# Fitting a helical minibinder to an anti-sigma B factor antagonist

A binder for this site on the anti-sigma B factor antagonist of *Solidesulfovibrio carbinolicus* faced a mixed chemical problem. Nonpolar side chains, which gain from being covered, lay close to serines, a histidine and charged groups, which need new partners when water is stripped from them. All structures and binding effects described here came from computation, not experiment.

Target sequence: MNNTNTAVTIALTGDITHANSSQWHERLLAALHDVKGLVVDAADLRMLSSAGLRMLLLLHRTAASRGQLLALASLPAAARDVMSVTGFLQHFAVYDNVEEAQKVLQAQP

Starting minibinder, 79 residues: EEEEEEEEEFEEEDLKEQLRINMKVMRALKKKIEIIKQSGDDDRELYDRLKKYLQVSEIEYKKLEEELEEEEEEEEEEE

Predicted structure:
Amino acid sequence: MNNTNTAVTIALTGDITHANSSQWHERLLAALHDVKGLVVDAADLRMLSSAGLRMLLLLHRTAASRGQLLALASLPAAARDVMSVTGFLQHFAVYDNVEEAQKVLQAQP
Amino acid sequence: EEEEEEEEEFEEEDLKEQLRINMKVMRALKKKIEIIKQSGDDDRELYDRLKKYLQVSEIEYKKLEEELEEEEEEEEEEE
């Protein structure tokens, strides 16, 4: 039986800034270890600075290089608007909630 | 010791890249805010969110600049 058939969910919360983006990157990368994919639950995300945007893009590139899936769920309107305006949103699979993201990720072959 | 020097170079390049992305974000936010003002778009919720984000991004830019200057000054003092 494969231990890689699960998509895990990790909450991304608070203000993601240059001061803490590396710690979040390490935490999210650790969550990607030995799993099919990762759902980033952004329901309690208050602020995603440019450092946070870069961290998520690096995370996306790493997941893609490993054949792992990455989804963002429950993005607050503020973060979604900024990602849309800056052109970063198009790089990510985005869902209204964690349940929807998990269904999609687990349905992938 | 060589790994420490390589890590400092990587962190400096990372800070410079963060500054570039932050500047791109600030420019995009300023442009969108101006478009909303000129078009008479009455989406005050969006306008307020973008202005708040711009404020935070400007503070972040200054902090990143200070961190980069501190790393450059430390390198100059190590002769």
């Amino acid at each position: 039986m494969n231990n890689t058939n699960t998509a895990v969910t990790i909450a991304l919360t608070g203000d993601i800034t240059h001061a803490n983006s590396s710690q979040w990157h390490e935490r999210l990368l650790a969550a990607l270890h030995d799993v099919k994919g990762l759902v980033v639950d952004a329901a309690d995300l208050r602020m995603l600075s440019s450092a946070g945007l870069r961290m998520l893009l690096l995370l996306h590139r790493t997941a893609a290089s490993r054949g792992q899936l990455l989804a963002l769920a429950s993005l607050p309107a503020a973060a979604r608007d900024v990602m849309s305006v800056t052109g970063f949103l198009q790089h990510f699979a985005v869902y209204d909630n964690v349940e929807e993201a998990q269904k999609v990720l687990q349905a992938q072959p | 010791e060589e790994e420490e020097e390589e890590e400092e170079e990587f962190e400096e390049e990372d800070l410079k890249e963060q500054l570039r992305i932050n500047m791109k974000v600030m420019r995009a936010l300023k442009k969108k805010i101006e478009i909303i003002k000129q078009s008479g778009d009455d989406d005050r919720e969006l306008y307020d969110r973008l202005k708040k984000y711009l404020q935070v991004s400007e503070i972040e830019y200054k902090k990143l600049e200070e961190e980069l200057e501190e790393e450059e000054e430390e390198e100059e003092e190590e002769e």

In the binder's first helix, Asp14, Glu17, Gln18 and Ile21 gathered around target Arg54, Asn22 and Val25 met target Ser50, and Ala28 and Lys32 reached target Thr86 and Val85. In the second, Arg49, Tyr53 and Val56 covered a patch including target Met47, Ala78 and Val82, while Glu60, Leu64 and Glu67 met target His18.

Each design was made from and compared with the template, meaning the best binder so far. Edits always refer to binder positions.

## E60D

This variant was predicted to associate about as readily as the template. Glu60 had rested against target Thr17 and His18 and hydrogen-bonded to the His18 backbone. Aspartate, one carbon shorter, only grazed target Ser49 and Ser50, so the original contacts seemed to be worth little in this template. The edit was not kept.

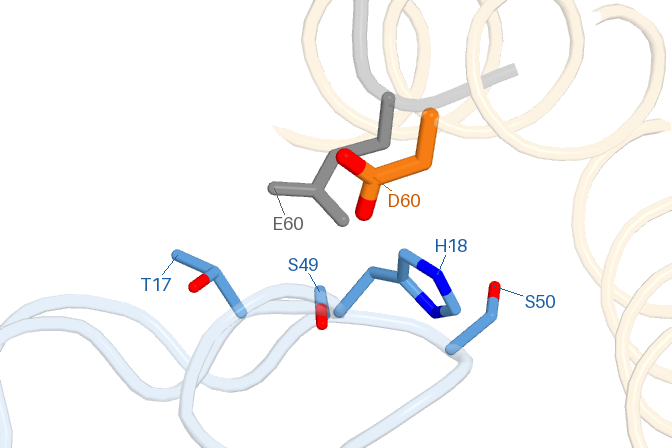
E60D, with the old side chain gray, the new one orange, and target Thr17, His18, Ser49 and Ser50 blue. Only one of the repeated predictions is pictured each time, with dashes for its possible hydrogen bonds; some don't hold up in repeat predictions, and the text doesn't count them.

## L29F+E67M

With this pair, modelled binding stayed about where it was, and neither edit was retained. The larger Phe29 lay against target Val82 and Thr86, where leucine had only brushed Val82. Met67, however, lost the hydrogen bond to target His18, the binder shifted, and Asp14 lost its salt bridge to target Arg54. Gains and losses may have cancelled.

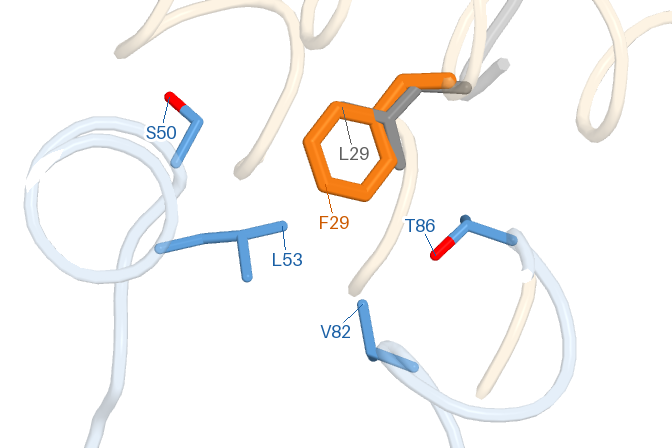
L29F near target Ser50, Leu53, Val82 and Thr86, with the old binder superimposed on the new pose.

## V25A+L46K

Relative to the template, computed binding persisted essentially unchanged. Shrinking Val25 removed its contact with target Ser50 and left a slight touch on target Thr86. In the second helix, Lys46 and the unedited Leu50 settled against target Asp81, perhaps in compensation. The template stood.

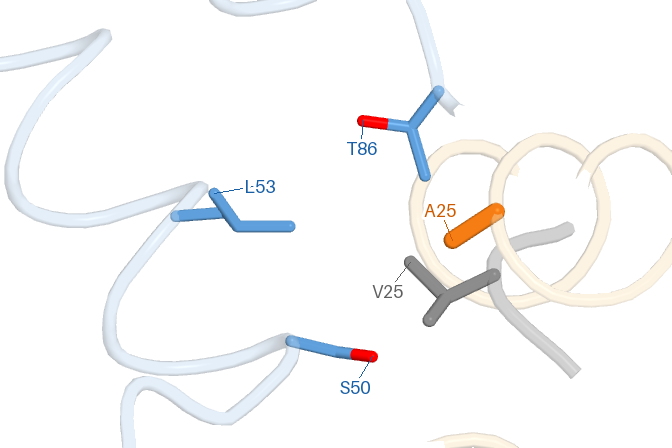
V25A beside target Ser50, Leu53 and Thr86.

## D14N+L46I

Predicted affinity came out about even, and the pair was dropped. Neutral Asn14 gave up the salt bridge to target Arg54, while Ile46 skimmed target Asp81 just as leucine had. That salt bridge appeared dispensable at this stage.

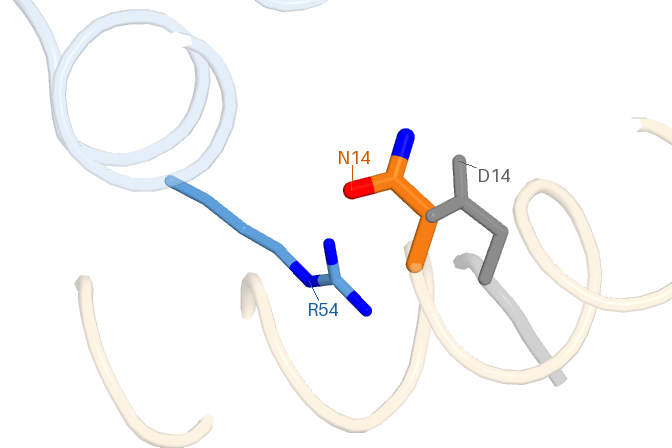
D14N beside target Arg54.

## E17R

The modelled hold on the target was neither firmer nor looser. Glu17 had leaned on target Arg54, and Arg17 placed a second positive charge near it. The contacts did not explain why this carried no evident cost. Glu17 stayed.

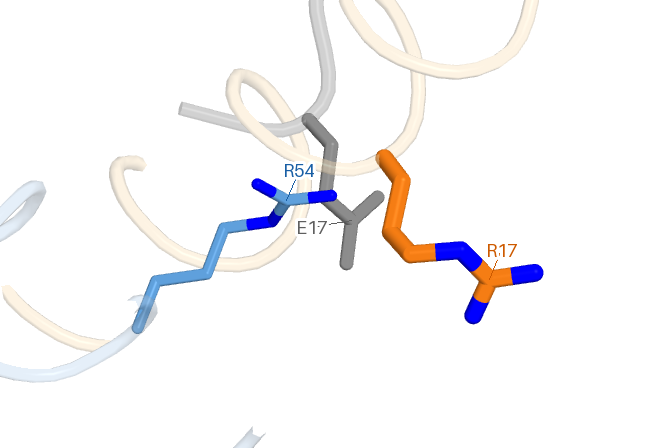
E17R beside target Arg54.

## E60N

This variant was expected to bind about as tightly as the template and was not adopted. Short, neutral Asn60 made no lasting contact, giving up target Thr17 and His18. As with aspartate, the starting design tolerated the loss.

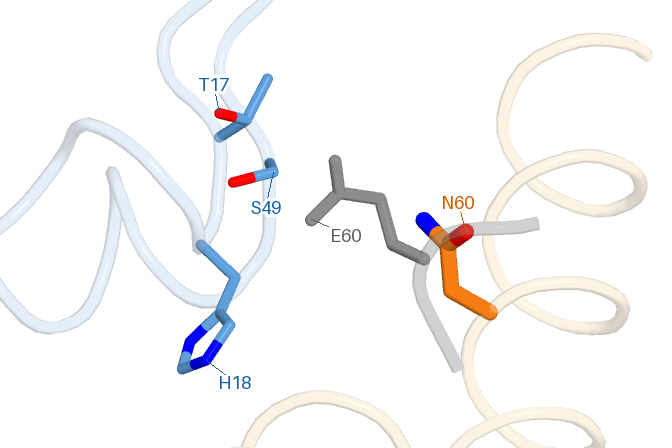
E60N with target Thr17, His18 and Ser49.

## Q18E

The variant was predicted to associate more readily and became the template. Gln18 had lain against target Arg54, whereas Glu18 hydrogen-bonded to target His18 and contacted both it and target Ala51. The two side chains are nearly the same size, so the gain plausibly came from the carboxylate, a strong hydrogen-bond acceptor.

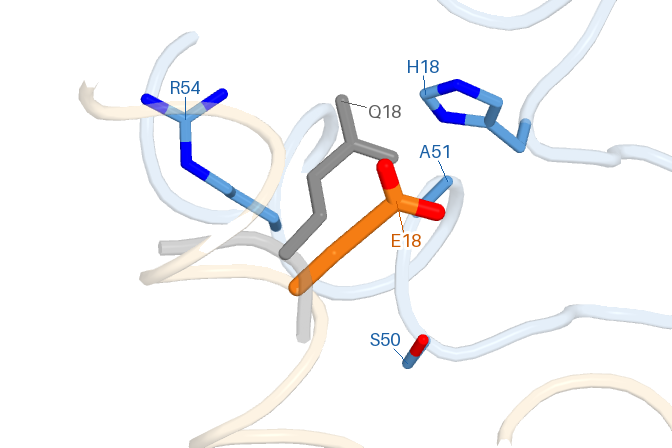
Q18E among target His18, Ser50, Ala51 and Arg54.

## L64I+E65Q

Computed binding got better, and both edits were carried forward. Ile64, branched closer to the backbone, fitted against target His18, which leucine had only grazed in this template. Position 65 had no stable contact before or after, while binder Glu60 gained a hydrogen bond to target Ser49. A closer fit around these loops was a possible cause, though neither edit was tested alone.

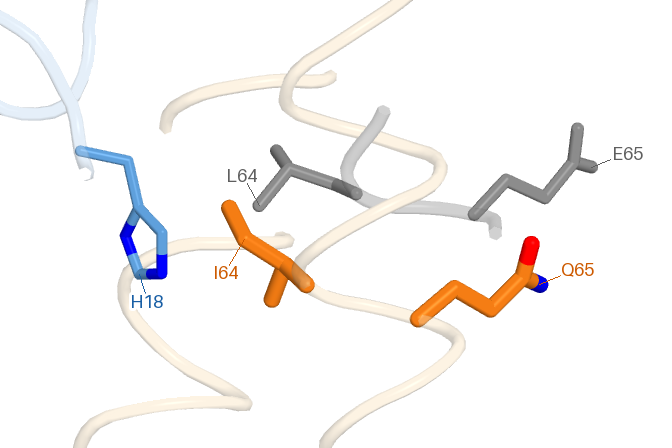
L64I+E65Q with target His18.

## E18Q+I64L

Predicted binding deteriorated with these two reversions, which were discarded. Gln18 kept the template's contact with target Arg54 but lost the hydrogen bond to target His18, and Leu64 fell away from that histidine. Binder Val25 also left target Thr86. Since Gln65 remained, it could not sustain the earlier gains by itself.

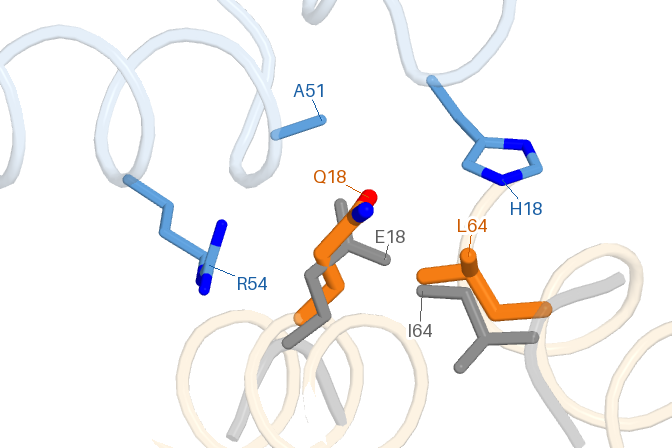
E18Q+I64L with target His18, Ala51 and Arg54.

## L50K+E60D

Modelled affinity came out behind the template, which was retained. Leu50 had scarcely reached target Val82, and Lys50 formed a salt bridge with target Asp81. Asp60 held on to target His18 but lost the hydrogen bond to target Ser49, and packing changed elsewhere. The shorter reach may have outweighed the new charge pair, although the lysine could also have been costly.

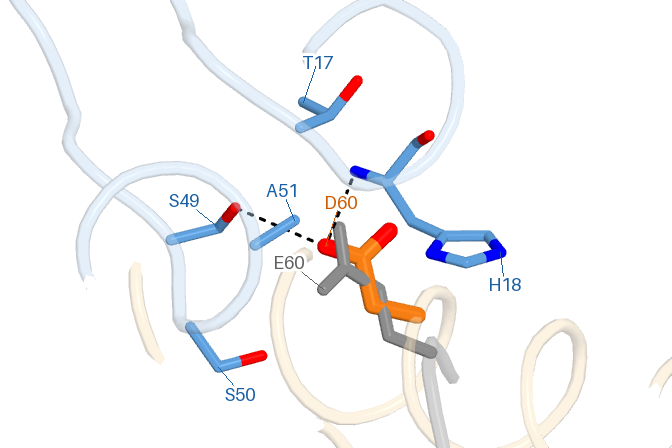
E60D with target Thr17, His18, Ser49, Ser50 and Ala51.

## E12I+K63D

The predicted hold was firmer, and both edits entered the template. Neither position touched the target steadily, before or after, yet binder Glu60 gained hydrogen bonds to the backbone and side chain of target Ser50. The effect was presumably indirect, and the contacts did not reveal which edit produced it.

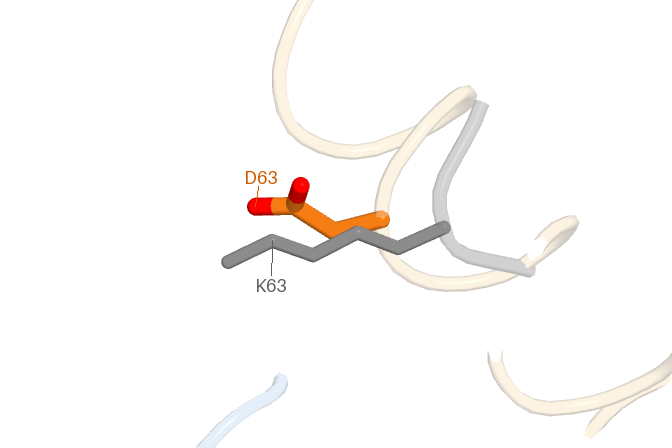
K63D, with no target residue near enough to draw.

## D14E+E60P

This variant was expected to bind far more weakly and was rejected. Asp14 had paired with target Arg54, and Glu60 had hydrogen-bonded to target His18, Ser49 and Ser50. The new complex could not be modelled reliably, so its contacts were unknown. Proline, which disrupts helices and has no polar side chain, was the likelier culprit, but its effect was not isolated.

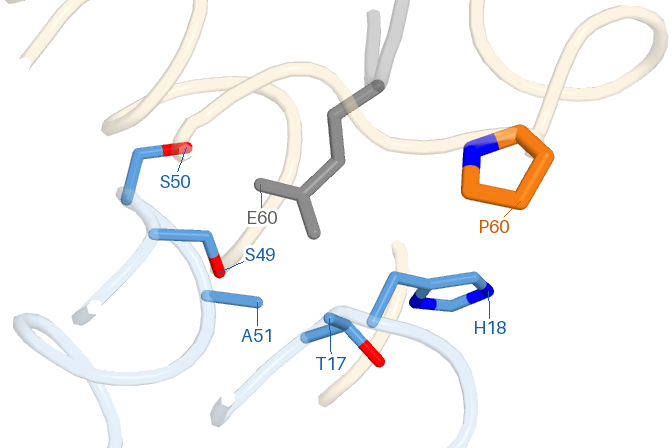
E60P, superimposed on the earlier design's pose, with target Thr17, His18, Ser49, Ser50 and Ala51.

## L50I+E60D

The variant was predicted to associate far less readily, so the template stood. Ile50 lost leucine's contact with target Val85. Asp60 still bonded to target His18 and Ser49 but lost both bonds to target Ser50. Other losses included the salt bridge from binder Arg49 to target Asp81. Glutamate's length may have begun to matter once it had more partners, although Ile50 could have shared the blame.

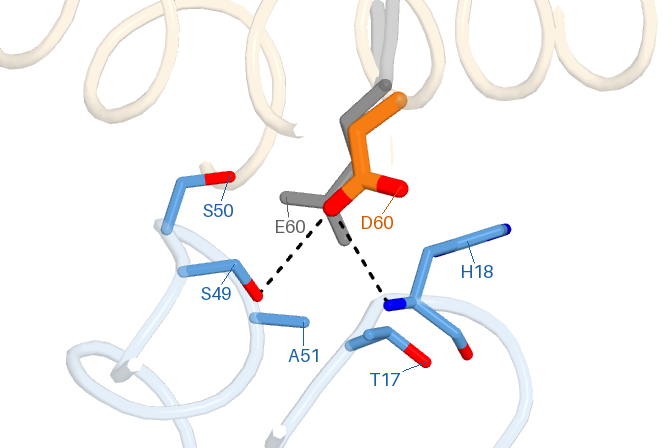
E60D beside target Thr17, His18, Ser49, Ser50 and Ala51.

## L29W+L46N

Computed binding got far worse, and the pair was set aside. Leu29 had lightly touched target Val85 and Thr86, whereas bulky Trp29 lay on target Ala78 and Val82. Asn46 lost leucine's contact with target Asp81. The binder moved, taking Ala28 and Lys32 off target Thr86 and Val85, so new packing apparently came at the expense of the existing fit.

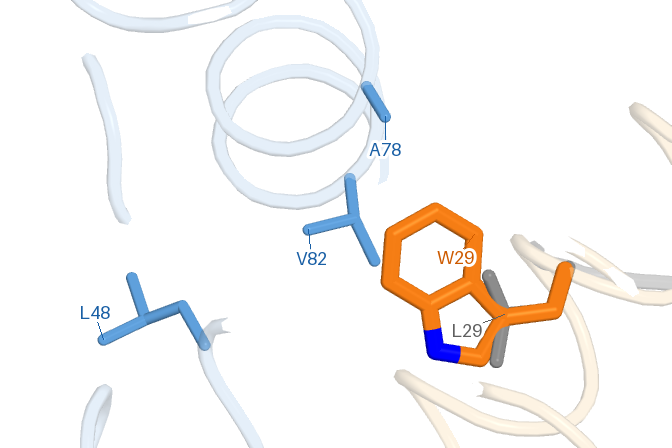
L29W near target Leu48, Ala78 and Val82, with the old binder superimposed on the new pose.

## E17D

Predicted binding improved, and Asp17 joined the template. It kept glutamate's contact with target Arg54 and added a salt bridge, while binder Glu18 gained one to the same arginine. Because reversing the charge here had earlier made little difference, the benefit probably came from where the shorter side chain placed its carboxylate.

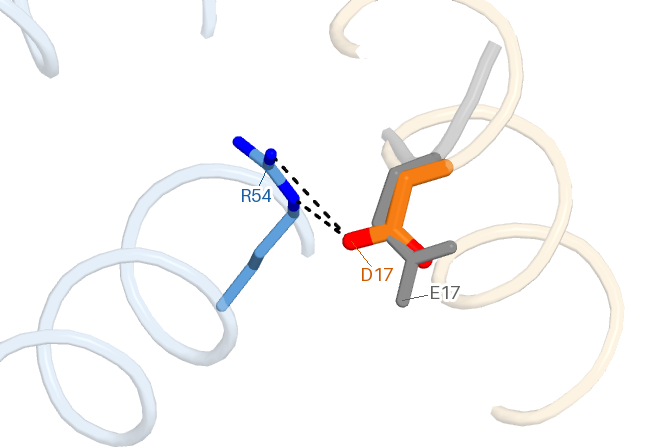
E17D beside target Arg54.

## L29Y+L50A

Modelled affinity fell behind, and neither edit was kept. Where Leu29 had grazed target Val85, Tyr29 covered target Val82 and Val85 and hydrogen-bonded to target Asp81 and the Val82 backbone. Small Ala50, however, no longer reached Val85. Binder Ala28 and Leu46 also lost contacts, and Glu60 lost its bond to the target Ser50 backbone. These losses seemingly outweighed the tyrosine's additions.

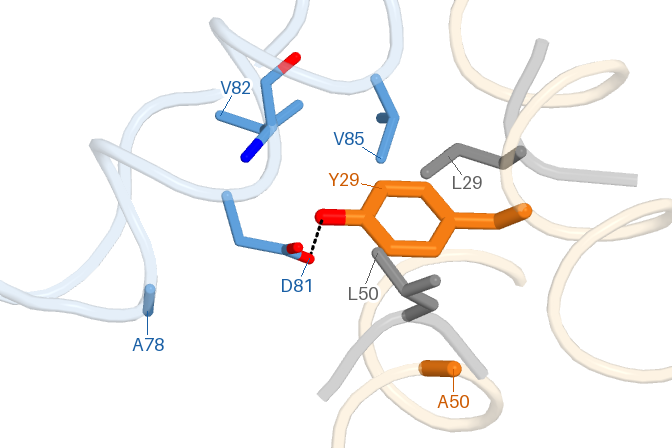
L29Y+L50A with target Ala78, Asp81, Val82 and Val85.

## L50F+E60Q

The computed hold was far looser, leaving the template in place. Phe50 kept contact with target Val85 and added target Asp81. Glu60 had bonded to the backbones of target His18, Ser50 and Ala51 and the hydroxyls of target Ser49 and Ser50, but Gln60 kept only the His18 bond. An amide replaces one accepting oxygen with a donor, which probably suited this network poorly, though Phe50 was not tested separately.

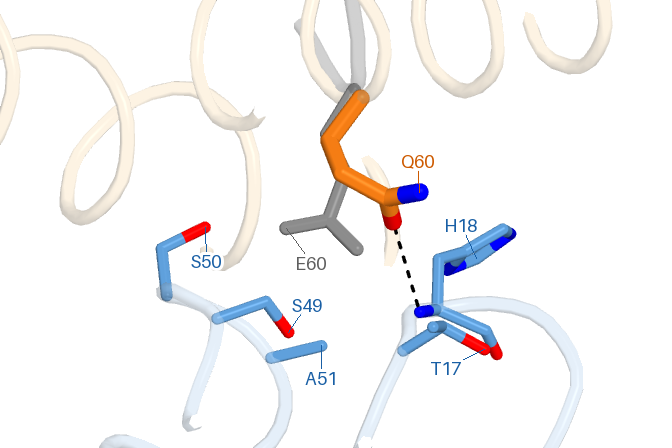
E60Q with target Thr17, His18, Ser49, Ser50 and Ala51.

## R49L+Y53Q

This variant was expected to bind more tightly and became the template. Leu49 gave up arginine's salt bridge to target Asp81, kept target Ala78 and added target Val82. Gln53 retained tyrosine's contacts with target Met47 and Val82 and its bond to the target Leu48 backbone, but released target Ser49. Among other rearrangements, binder Val25 moved from target Thr86 to target Leu53 and Phe88. Better nonpolar packing may have explained the gain, which belonged to the two edits jointly.

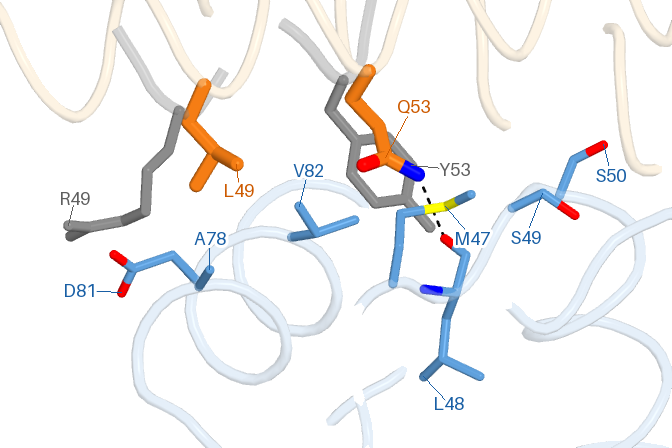
R49L+Y53Q with target Met47, Leu48, Ser49, Ser50, Ala78, Asp81 and Val82.

## E67P

Predicted binding deteriorated sharply, and the edit was rejected. Pro67 lost glutamate's hydrogen bond and packing with target His18. The binder shifted, and despite new salt bridges elsewhere, its Glu18 also left that histidine. Methionine at position 67 had been tolerated in an earlier pair, so helix distortion may have mattered more than the missing bond.

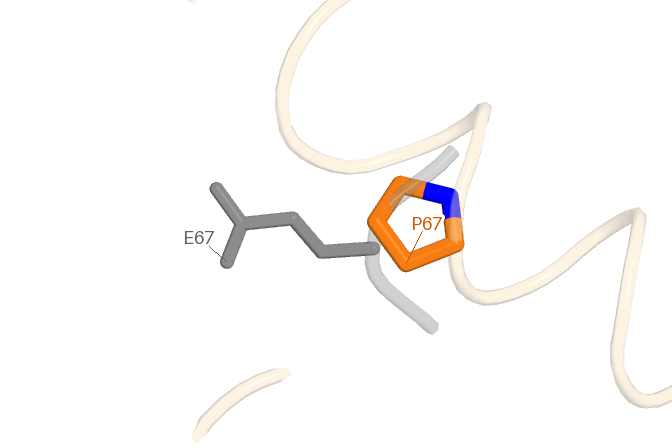
E67P, with the old binder superimposed on the new pose and no target residue near enough to draw.

## The final design and what this target wants

The best design was the template formed by R49L+Y53Q, which in full carried E12I+E17D+Q18E+R49L+Y53Q+K63D+L64I+E65Q. It was predicted to bind far better than the start, and its interface was modelled with confidence.

Final sequence: EEEEEEEEEFEIEDLKDELRINMKVMRALKKKIEIIKQSGDDDRELYDLLKKQLQVSEIEYKDIQEELEEEEEEEEEEE

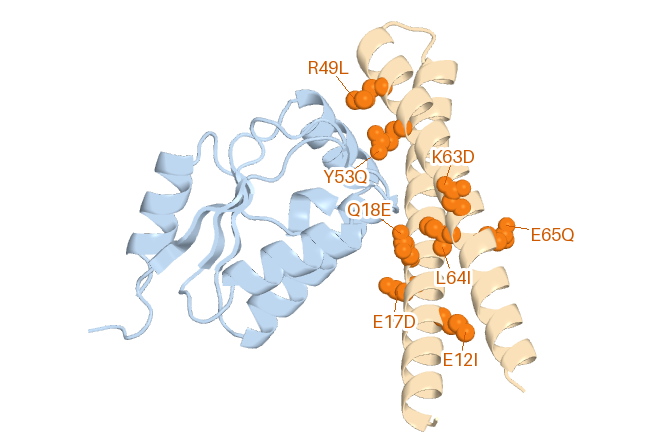
The final complex, with the target pale blue, the binder pale orange, and side chains that differ from the start as orange spheres.

The predictions favored acidic binder side chains at two polar sites. Asp14 and Asp17 formed salt bridges with target Arg54, with the clearer evidence for a short acid at 17. Glu18, Glu60 and Glu67 surrounded target His18, supported by Ile64. Glu60 also hydrogen-bonded to the target's Ser49 to Ala51 segment, where binder Asn22 added another bond.

Around the target's nonpolar patch, the predictions favored modest aliphatic side chains at binder positions 25, 28, 29, 46, 49, 50 and 56, with Gln53 supplying a hydrogen bond to the target backbone.

They disfavored designs with proline in the second helix and, once its network had formed, those replacing Glu60. Designs with an aromatic ring at binder position 29 never gained, and those replacing Leu50 all fell behind. Most of these warnings came from paired edits, so they mark changes to avoid without fixing the cost of each one.